Interviewer: The target is a response regulatory domain-containing protein from Rhizobiaceae, with this sequence: MTYKILIVEDQLLIALHIEDAVMALGHDVVGIAANSQDAMKYAQDCEIALVDVQLQDGITGPTIGAALAQSGATVLFMTANPDLLGEGVPGTLGVISKPIFDLELVGAIQFAADLRSGGDALAPERFKRFEN

The starting binder is this nanobody: EVQLVESGGGLVQAGGSLRLSCAASGFTVSTAAMTWYRQAPGKEREWVAAISASGRIKYADSVKGRFTISRDNSKNTVYLQMNSLKPEDTAVYYCNVLASLGGEPLGFYWGQGTQVTVSS

Computed backbone of the complex, before any changes:
């Protein structure tokens, strides 16, 4: 299955690297957003969202992730600041902390896609899944 | 051991041109996203141009139409062609890469920088 994936990340090199990984896995990037206002433009179009916690407009990633999950997206966090998520964000999958290995990035994207397809999925070892 | 070495900076009059080079070692430039940043005295570093591993290019609004990023895979080098230079372009220019050394997670690597001074 090809999924429509939103990247919410304000560090340009990280966003471009994630975009290349998403496309190499055969998925579509619907956008790269660095703040809440831009991210929410994609709420009706994204099926999977890869979200950083700390963005140009502050610690808005958790709120963005919750809102995208409410709209039906499969949401995971990739962040240097995983402690800012506390025990988790309702409706979202979980978090993997930066710095990240390339295989972990690919594995996290594939995990979200596999879960969305209704199959068994294997998360990377460092992925911390939230309770839902 | 990722290394980035910038060169090509110097003093130039407004309206002039310079070409910066970022010679890379320890990774292949076509496999990583790379960015030119600049830092003027008393200011924070700001990005100016980026090229993804797949070759997608972005520019900051302040340099669009004047700066061109490119890469030469045979020399493992990324370039910044700077035309129509303005005094506001005066800064130390750095190249930056997001890469992994085998067995390590992705990390940012910076060069030492090259000074560009644009006189009016």
């Amino acid at each position: 299955m090809t999924y429509k994936i939103l990247i919410v990340e304000d560090q340009l090199l990280i966003a471009l690297h994630i975009e290349d990984a998403v496309m190499a896995l055969g998925h579509d990037v619907v956008g790269i957003a660095a703040n809440s206002q831009d991210a929410m433009k994609y709420a009706q179009d994204c099926e999977i969202a890869l979200v950083d916690v700390q963005l140009q407009d502050g610690i808005t990633g958790p709120t963005i992730g919750a809102a995208l999950a409410q709209s039906g997206a499969t949401v995971l966090f990739m962040t240097a600041n995983p402690d800012l998520l506390g025990e988790g964000v309702p409706g979202t999958l979980g978090v993997i902390s930066k710095p990240i290995f390339d295989l972990e990035l690919v594995g996290a994207i594939q995990f979200a896609a596999d879960l969305r397809s209704g199959g068994d999925a294997l998360a990377p070892e460092r992925f911390k899944r939230f309770e839902n | 051991e990722v290394q980035l070495v910038e060169s090509g900076g110097g003093l130039v009059q407004a309206g002039g041109s310079l070409r910066l080079s970022c010679a890379a070692s320890g990774f292949t430039v076509s496999t990583a996203a790379m960015t030119w940043y600049r830092q003027a005295p008393g200011k924070e570093r700001e990005w100016v141009a980026a090229i993804s591993a797949s070759g997608r290019i972005k520019y900051a609004d302040s340099v669009k139409g004047r700066f061109t990023i490119s890469r030469d895979n045979s020399k493992n080098t990324v370039y910044l062609q700077m035309n129509s230079l303005k005094p506001e372009d005066t800064a130390v220019y750095y190249c930056n890469v997001l890469a992994s050394l085998g067995g390590e997670p992705l990390g940012f690597y910076w060069g030492q920088g090259t000074q560009v001074t644009v006189s009016s």

Numbering runs sequentially along each chain. Where do they meet?

Designer: On the target's helical stretch from Leu12 to Met23, with Gln11 and Pro99 through Asp102 alongside. The nanobody's CDR2 faces target Leu16, Glu19 and Asp20, while CDR3 covers Leu13, Ile14, His17 and the Pro99 loop. All structures and binding outcomes here are computed predictions, not measurements.

Interviewer: Each substitution is in the nanobody, and each variant is compared with the working design, the best so far. Does binding rise with Ala53Ile and Leu98Ile?

Designer: No, predicted binding falls sharply. In CDR2, Ile53 keeps the backbone hydrogen bond to target Asp20 but puts a greasy group against that acid. In CDR3, Ile98 still touches target Leu13, Ile14 and His17, though nearby Leu106 loses target Asp102. Either branched side chain could be a poor fit.

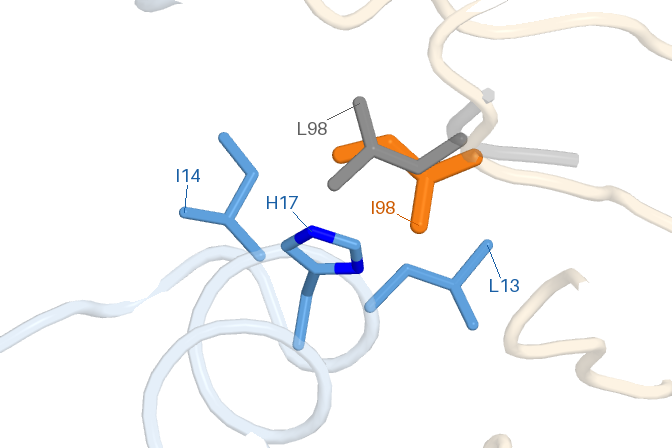
Leu98Ile beside target Leu13, Ile14 and His17, with the old side chain gray, the new one orange and target residues blue. These views use one predicted model apiece and draw its polar contacts as dashes; only those that persist from model to model count as bonds in the text.

Interviewer: Is Lys58Tyr enhancing, neutral or detrimental?

Designer: Neutral for predicted affinity, so the working design stands. Like lysine, this CDR2 tyrosine rests on target Leu16. It adds a hydrogen bond to target Glu19, and binder Ala33 reaches Leu16, without evident benefit.

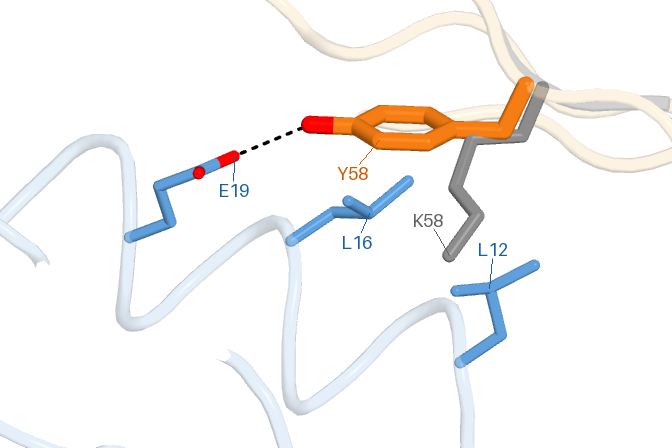
Lys58Tyr with target Leu12, Leu16 and Glu19.

Interviewer: Does the variant with Met34Ile and Leu106Tyr hold on as well as before?

Designer: Yes, about as well in the model, but it isn't kept. CDR1 position 34 only grazes target Leu13 either way. Tyr106 retains target His17 and Ile100 and gains Ile14, while giving up Asp102 and the backbone hydrogen bond to Ile100. Those changes may offset each other.

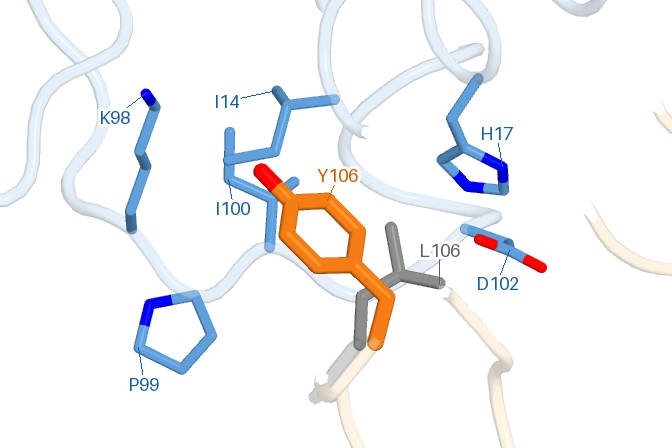
Leu106Tyr with target Ile14, His17, Lys98, Pro99, Ile100 and Asp102.

Interviewer: Does binding increase after Lys58Gly and Phe108Ala?

Designer: No, it is predicted to drop steeply, and the model cannot place the nanobody reliably. Lys58 covers target Leu16, and CDR3's Phe108 covers Leu13 and Ile14. Trimming both probably removes too much hydrophobic contact.

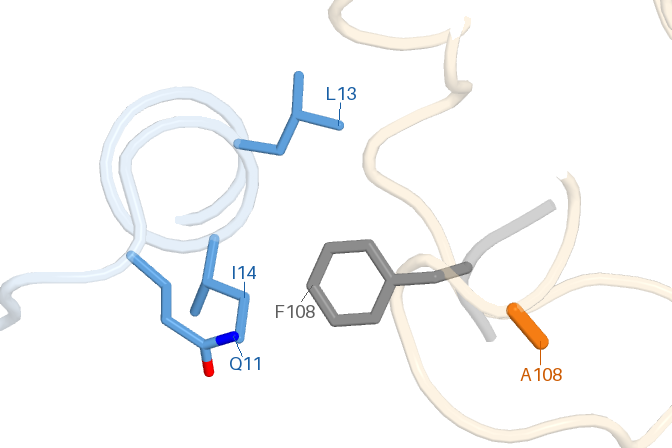
Phe108Ala laid onto the earlier design's pose, with target Gln11, Leu13 and Ile14.

Interviewer: How would you classify Ala53Gly?

Designer: As neutral in the prediction, and we stay with alanine. The hydrogen bond to target Asp20 survives, since it needs only backbone. Binder Ala50 slips off target Leu12, and Leu106 off target Asp102, at little apparent cost.

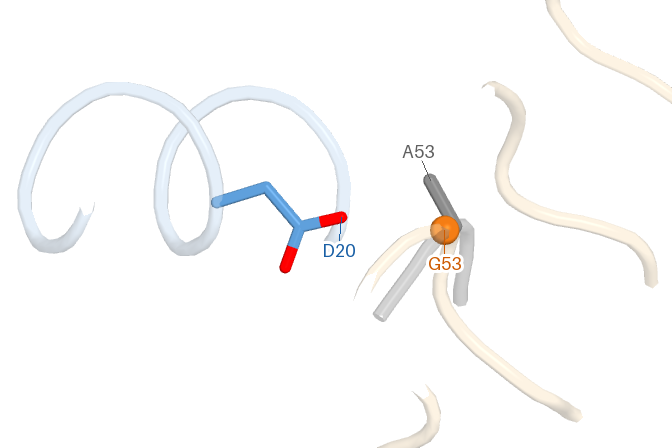
Ala53Gly beside target Asp20.

Interviewer: With Ala50Met and Asn96Trp, is the grip as good?

Designer: No, the computed grip is far weaker, with no trustworthy binding arrangement. Ala50 in CDR2 already touches target Leu12, and Asn96 in CDR3 touches Leu13. One or both larger replacements may simply lack room.

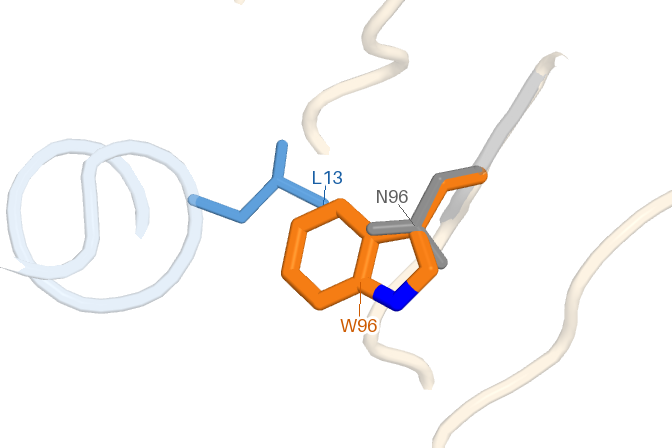
Asn96Trp laid onto the earlier design's pose, with target Leu13.

Interviewer: Does binding go up with Ser52Gly and Phe108Leu?

Designer: No, predicted binding goes down. Ser52 in CDR2 lies against target Leu16, whereas glycine only brushes Leu16 and Asp20. Leu108 keeps target Leu13 but misses Ile14. Both thin the packing, so either could be responsible.

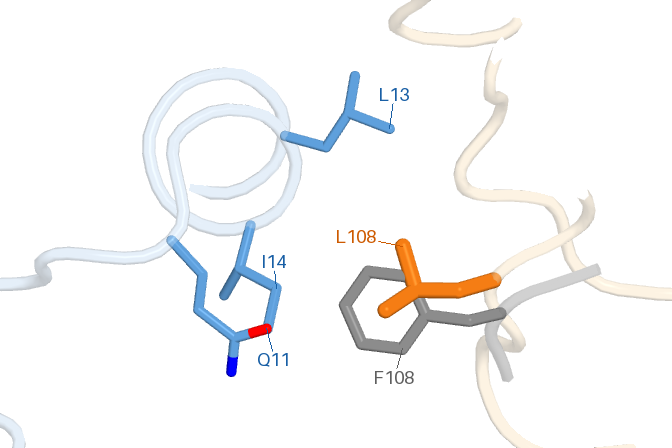
Phe108Leu with target Gln11, Leu13 and Ile14.

Interviewer: What is the effect of Gly103Tyr on affinity?

Designer: Neutral, as modelled, and it isn't adopted. This CDR3 position hardly reaches target Phe101 with either residue, so the added ring seems to find nothing to stack on.

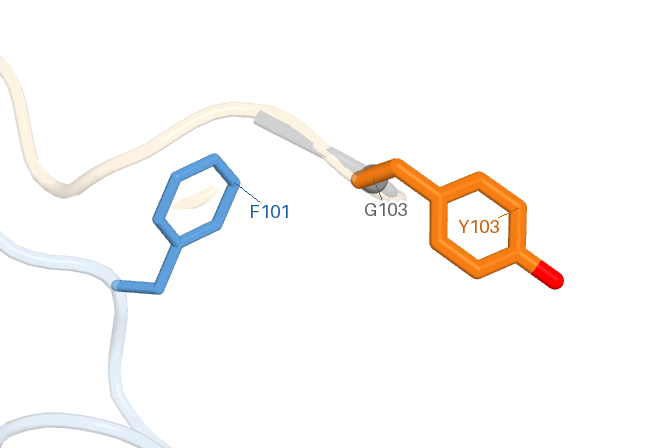
Gly103Tyr near target Phe101.

Interviewer: Does the Asn96Leu variant hold on as well?

Designer: Yes, just as well by prediction, so asparagine stays. Both residues contact target Leu13. A hydrophobic partner for leucine sounds attractive, but this similarly sized replacement reaches nothing new.

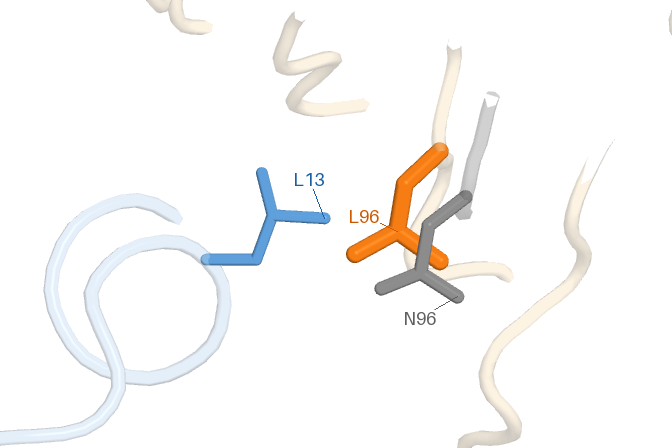
Asn96Leu beside target Leu13.

Interviewer: Does binding rise after Ser52Thr and Phe108Glu?

Designer: No, it is expected to fall. Thr52 keeps target Leu16 and adds packing and a hydrogen bond with Asp20. Glu108, however, loses target Ile14 and only skims Gln11 and Leu13. Binder Ala50, Pro105 and Leu106 also shed contacts. A charge probably suits that hydrophobic patch poorly, though threonine's share is unknown.

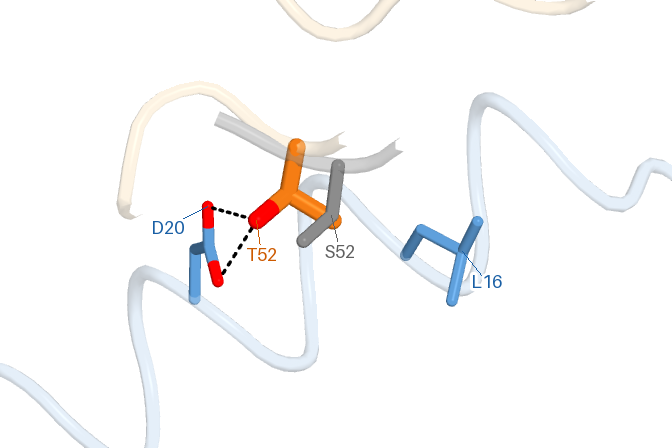
Ser52Thr with target Leu16 and Asp20.

Interviewer: Are Met34Phe and Ser52Gly together enhancing, neutral or detrimental?

Designer: Detrimental to predicted affinity. Phe34, like methionine, scarcely meets target Leu13, and Gly52 again loosens the contact with Leu16. Both variants carrying Gly52 do worse, which casts suspicion on it, but it never appears alone.

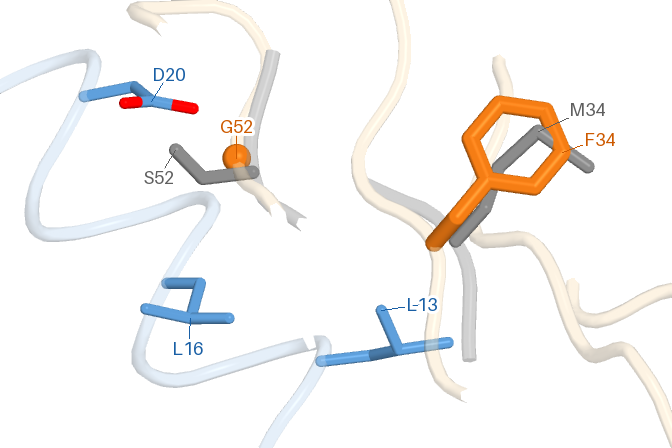
Ser52Gly and Met34Phe with target Leu13, Leu16 and Asp20.

Interviewer: Does the Leu106Pro variant keep as firm a hold?

Designer: Yes, an even firmer one in the prediction, and it becomes the working design. Proline keeps target His17 but loses Ile100 and Asp102, including the backbone hydrogen bond to Ile100. The contacts don't explain the gain. Proline's ring may stiffen CDR3 in a useful shape.

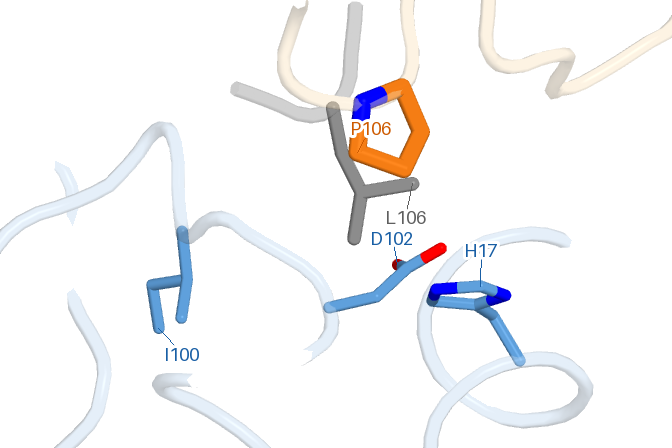
Leu106Pro with target His17, Ile100 and Asp102.

Interviewer: On that background, does binding increase with Lys58Tyr and Gly102Arg?

Designer: Yes, predicted binding rises, and both carry forward into the working design. Tyr58 again sits on target Leu16 and hydrogen-bonds to Glu19, while binder Ala33 gains Leu16. The binder's CDR3 position 102 has no consistent target contact before or after. Since Lys58Tyr alone was neutral earlier, the gain could involve arginine, the Pro106 background or the combination.

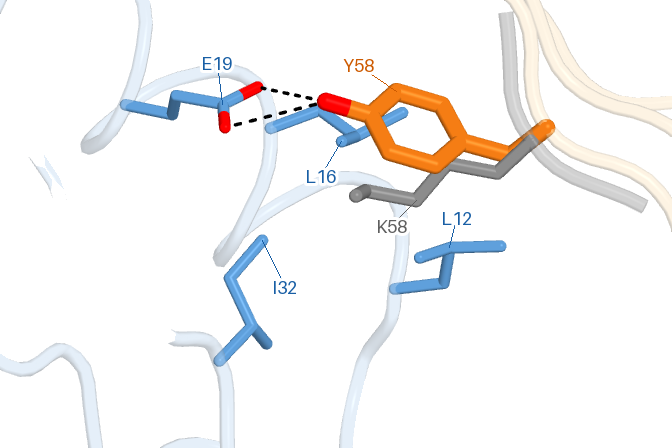
Lys58Tyr with target Leu12, Leu16, Glu19 and Ile32.

Interviewer: How do you classify Ser52Leu with Phe108Glu?

Designer: Strongly detrimental in the model, and the nanobody docks differently. In the working design, Ser52 touches target Leu16 and hydrogen-bonds to Asp20; Leu52 instead meets Pro62, Thr63 and Val89. Glu108 leaves target Leu13 and Ile14 to touch Gln37 and hydrogen-bond to Ser36. The move suggests the original site no longer suits this pair.

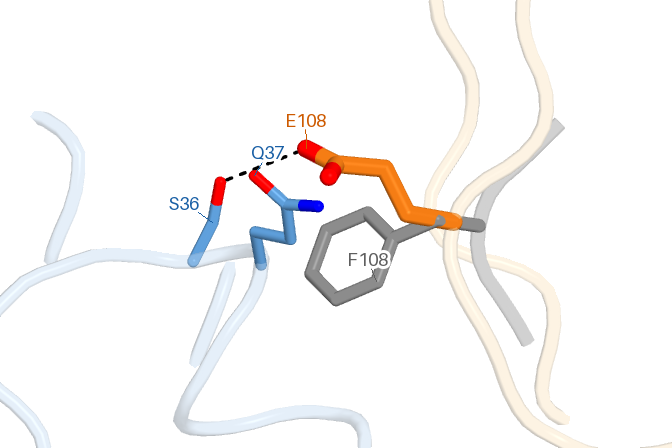
Phe108Glu with target Ser36 and Gln37, the old binder laid onto the new pose.

Interviewer: Does a variant with Pro105Ala and Phe108Asp hold on as well?

Designer: No, it is predicted to hold far less well. Ala105 preserves proline's contacts with target Pro99 and Phe101, but Asp108 loses Ile14 and barely reaches Leu13. The short, charged side chain is the likelier cause, although CDR3 may also lose rigidity.

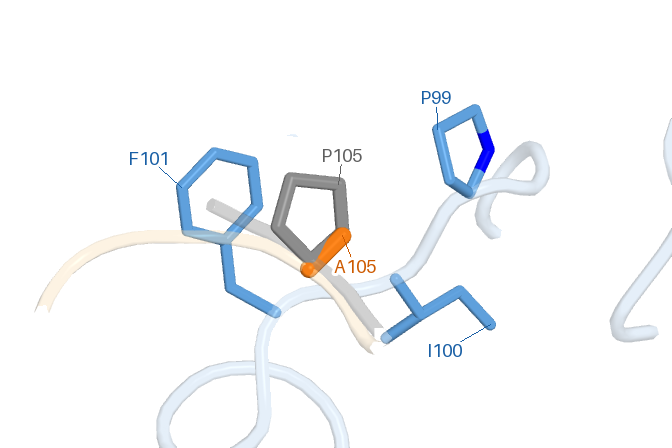
Pro105Ala with target Pro99, Ile100 and Phe101.

Interviewer: Does binding rise with Arg56Asn and Phe108Gly?

Designer: No, computed binding falls heavily, and no dependable pose emerges. Arg56 in CDR2 forms a salt bridge with target Glu19 and leans on Met23. Asparagine lacks that charge and reach, and glycine offers target Leu13 and Ile14 no side chain. Either loss could matter.

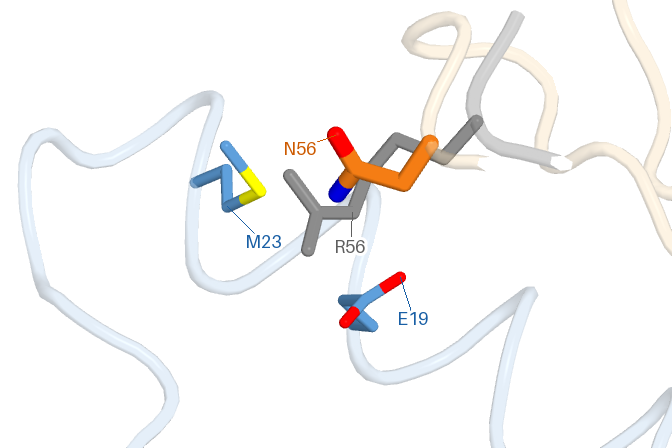
Arg56Asn with target Glu19 and Met23.

Interviewer: What effect do Ala53Asn and Tyr58Leu have?

Designer: A detrimental one on predicted affinity. Asn53 keeps the backbone bond to target Asp20 and adds packing there. Leu58 loses the hydrogen bond to target Glu19 and only grazes Leu12 and Leu16, while binder Arg56 loses Met23. Leucine may be too short, or asparagine too bulky.

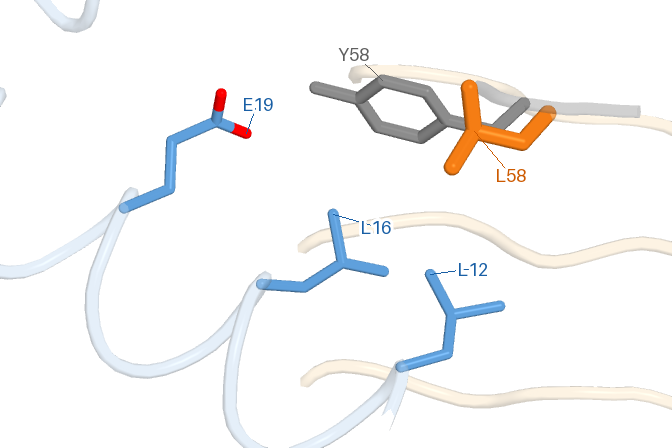
Tyr58Leu with target Leu12, Leu16 and Glu19.

Interviewer: Does the Leu98Gly variant hold on as well as before?

Designer: No, its modelled hold is much weaker, and its placement becomes uncertain. Binder Leu98 spans target Leu13, Ile14 and His17. This substitution comes alone, so the position clearly matters to the prediction, probably because glycine leaves a hydrophobic gap and loosens the loop.

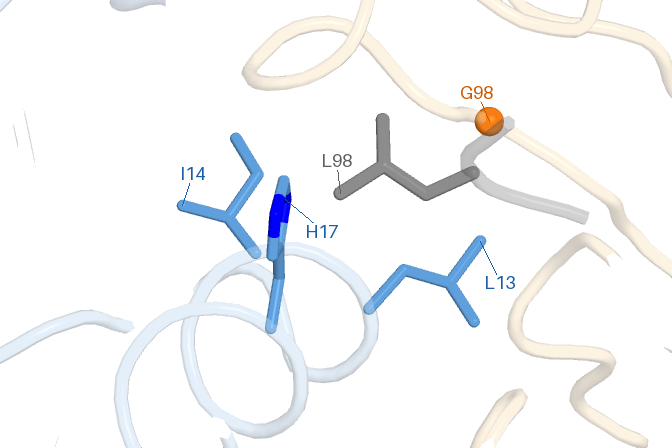
Leu98Gly with target Leu13, Ile14 and His17.

Interviewer: Which design is best overall?

Designer: The one carrying Lys58Tyr, Gly102Arg and Leu106Pro, which has a confidently modelled interface and better predicted binding than the start: EVQLVESGGGLVQAGGSLRLSCAASGFTVSTAAMTWYRQAPGKEREWVAAISASGRIYYADSVKGRFTISRDNSKNTVYLQMNSLKPEDTAVYYCNVLASLRGEPPGFYWGQGTQVTVSS

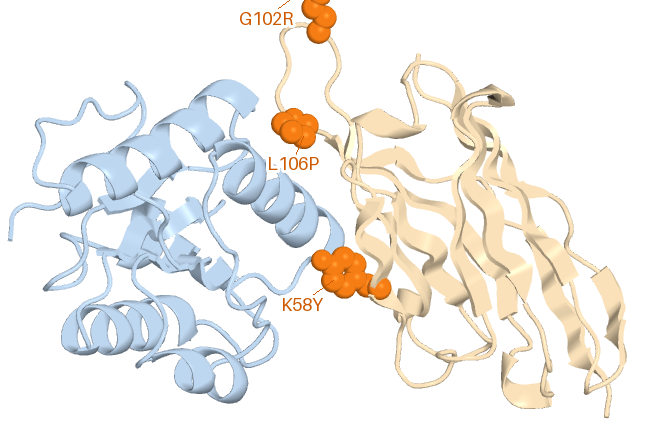
The whole final complex, with the target pale blue, the binder pale orange and side chains that differ from the start as orange spheres.

Interviewer: What does this target want from a binder?

Designer: The predictions favor hydrophobic cover for target Leu13 and Ile14, supplied by binder Leu98 and Phe108. Every variant replacing either does worse, though only Leu98 is changed alone. Binder Trp47 and Ala50 cover target Leu12.

Along the helix, they favor small residues at binder 52 to 54, with serine hydroxyls and backbone bonding to target Asp20. Binder Arg56 pairs with target Glu19, and a long side chain at 58, lysine or tyrosine, covers Leu16.

In CDR3, they favor Pro106 against target His17, beside Pro105 on target Pro99 and Phe101. Binder Ser100 also hydrogen-bonds to target Asp102, while Arg102's role remains unexplained.

They argue against glycine at binder 98 and, from paired substitutions, against small or acidic residues at 108, glycine at 52, and added bulk at 50 and 96 together or at 53.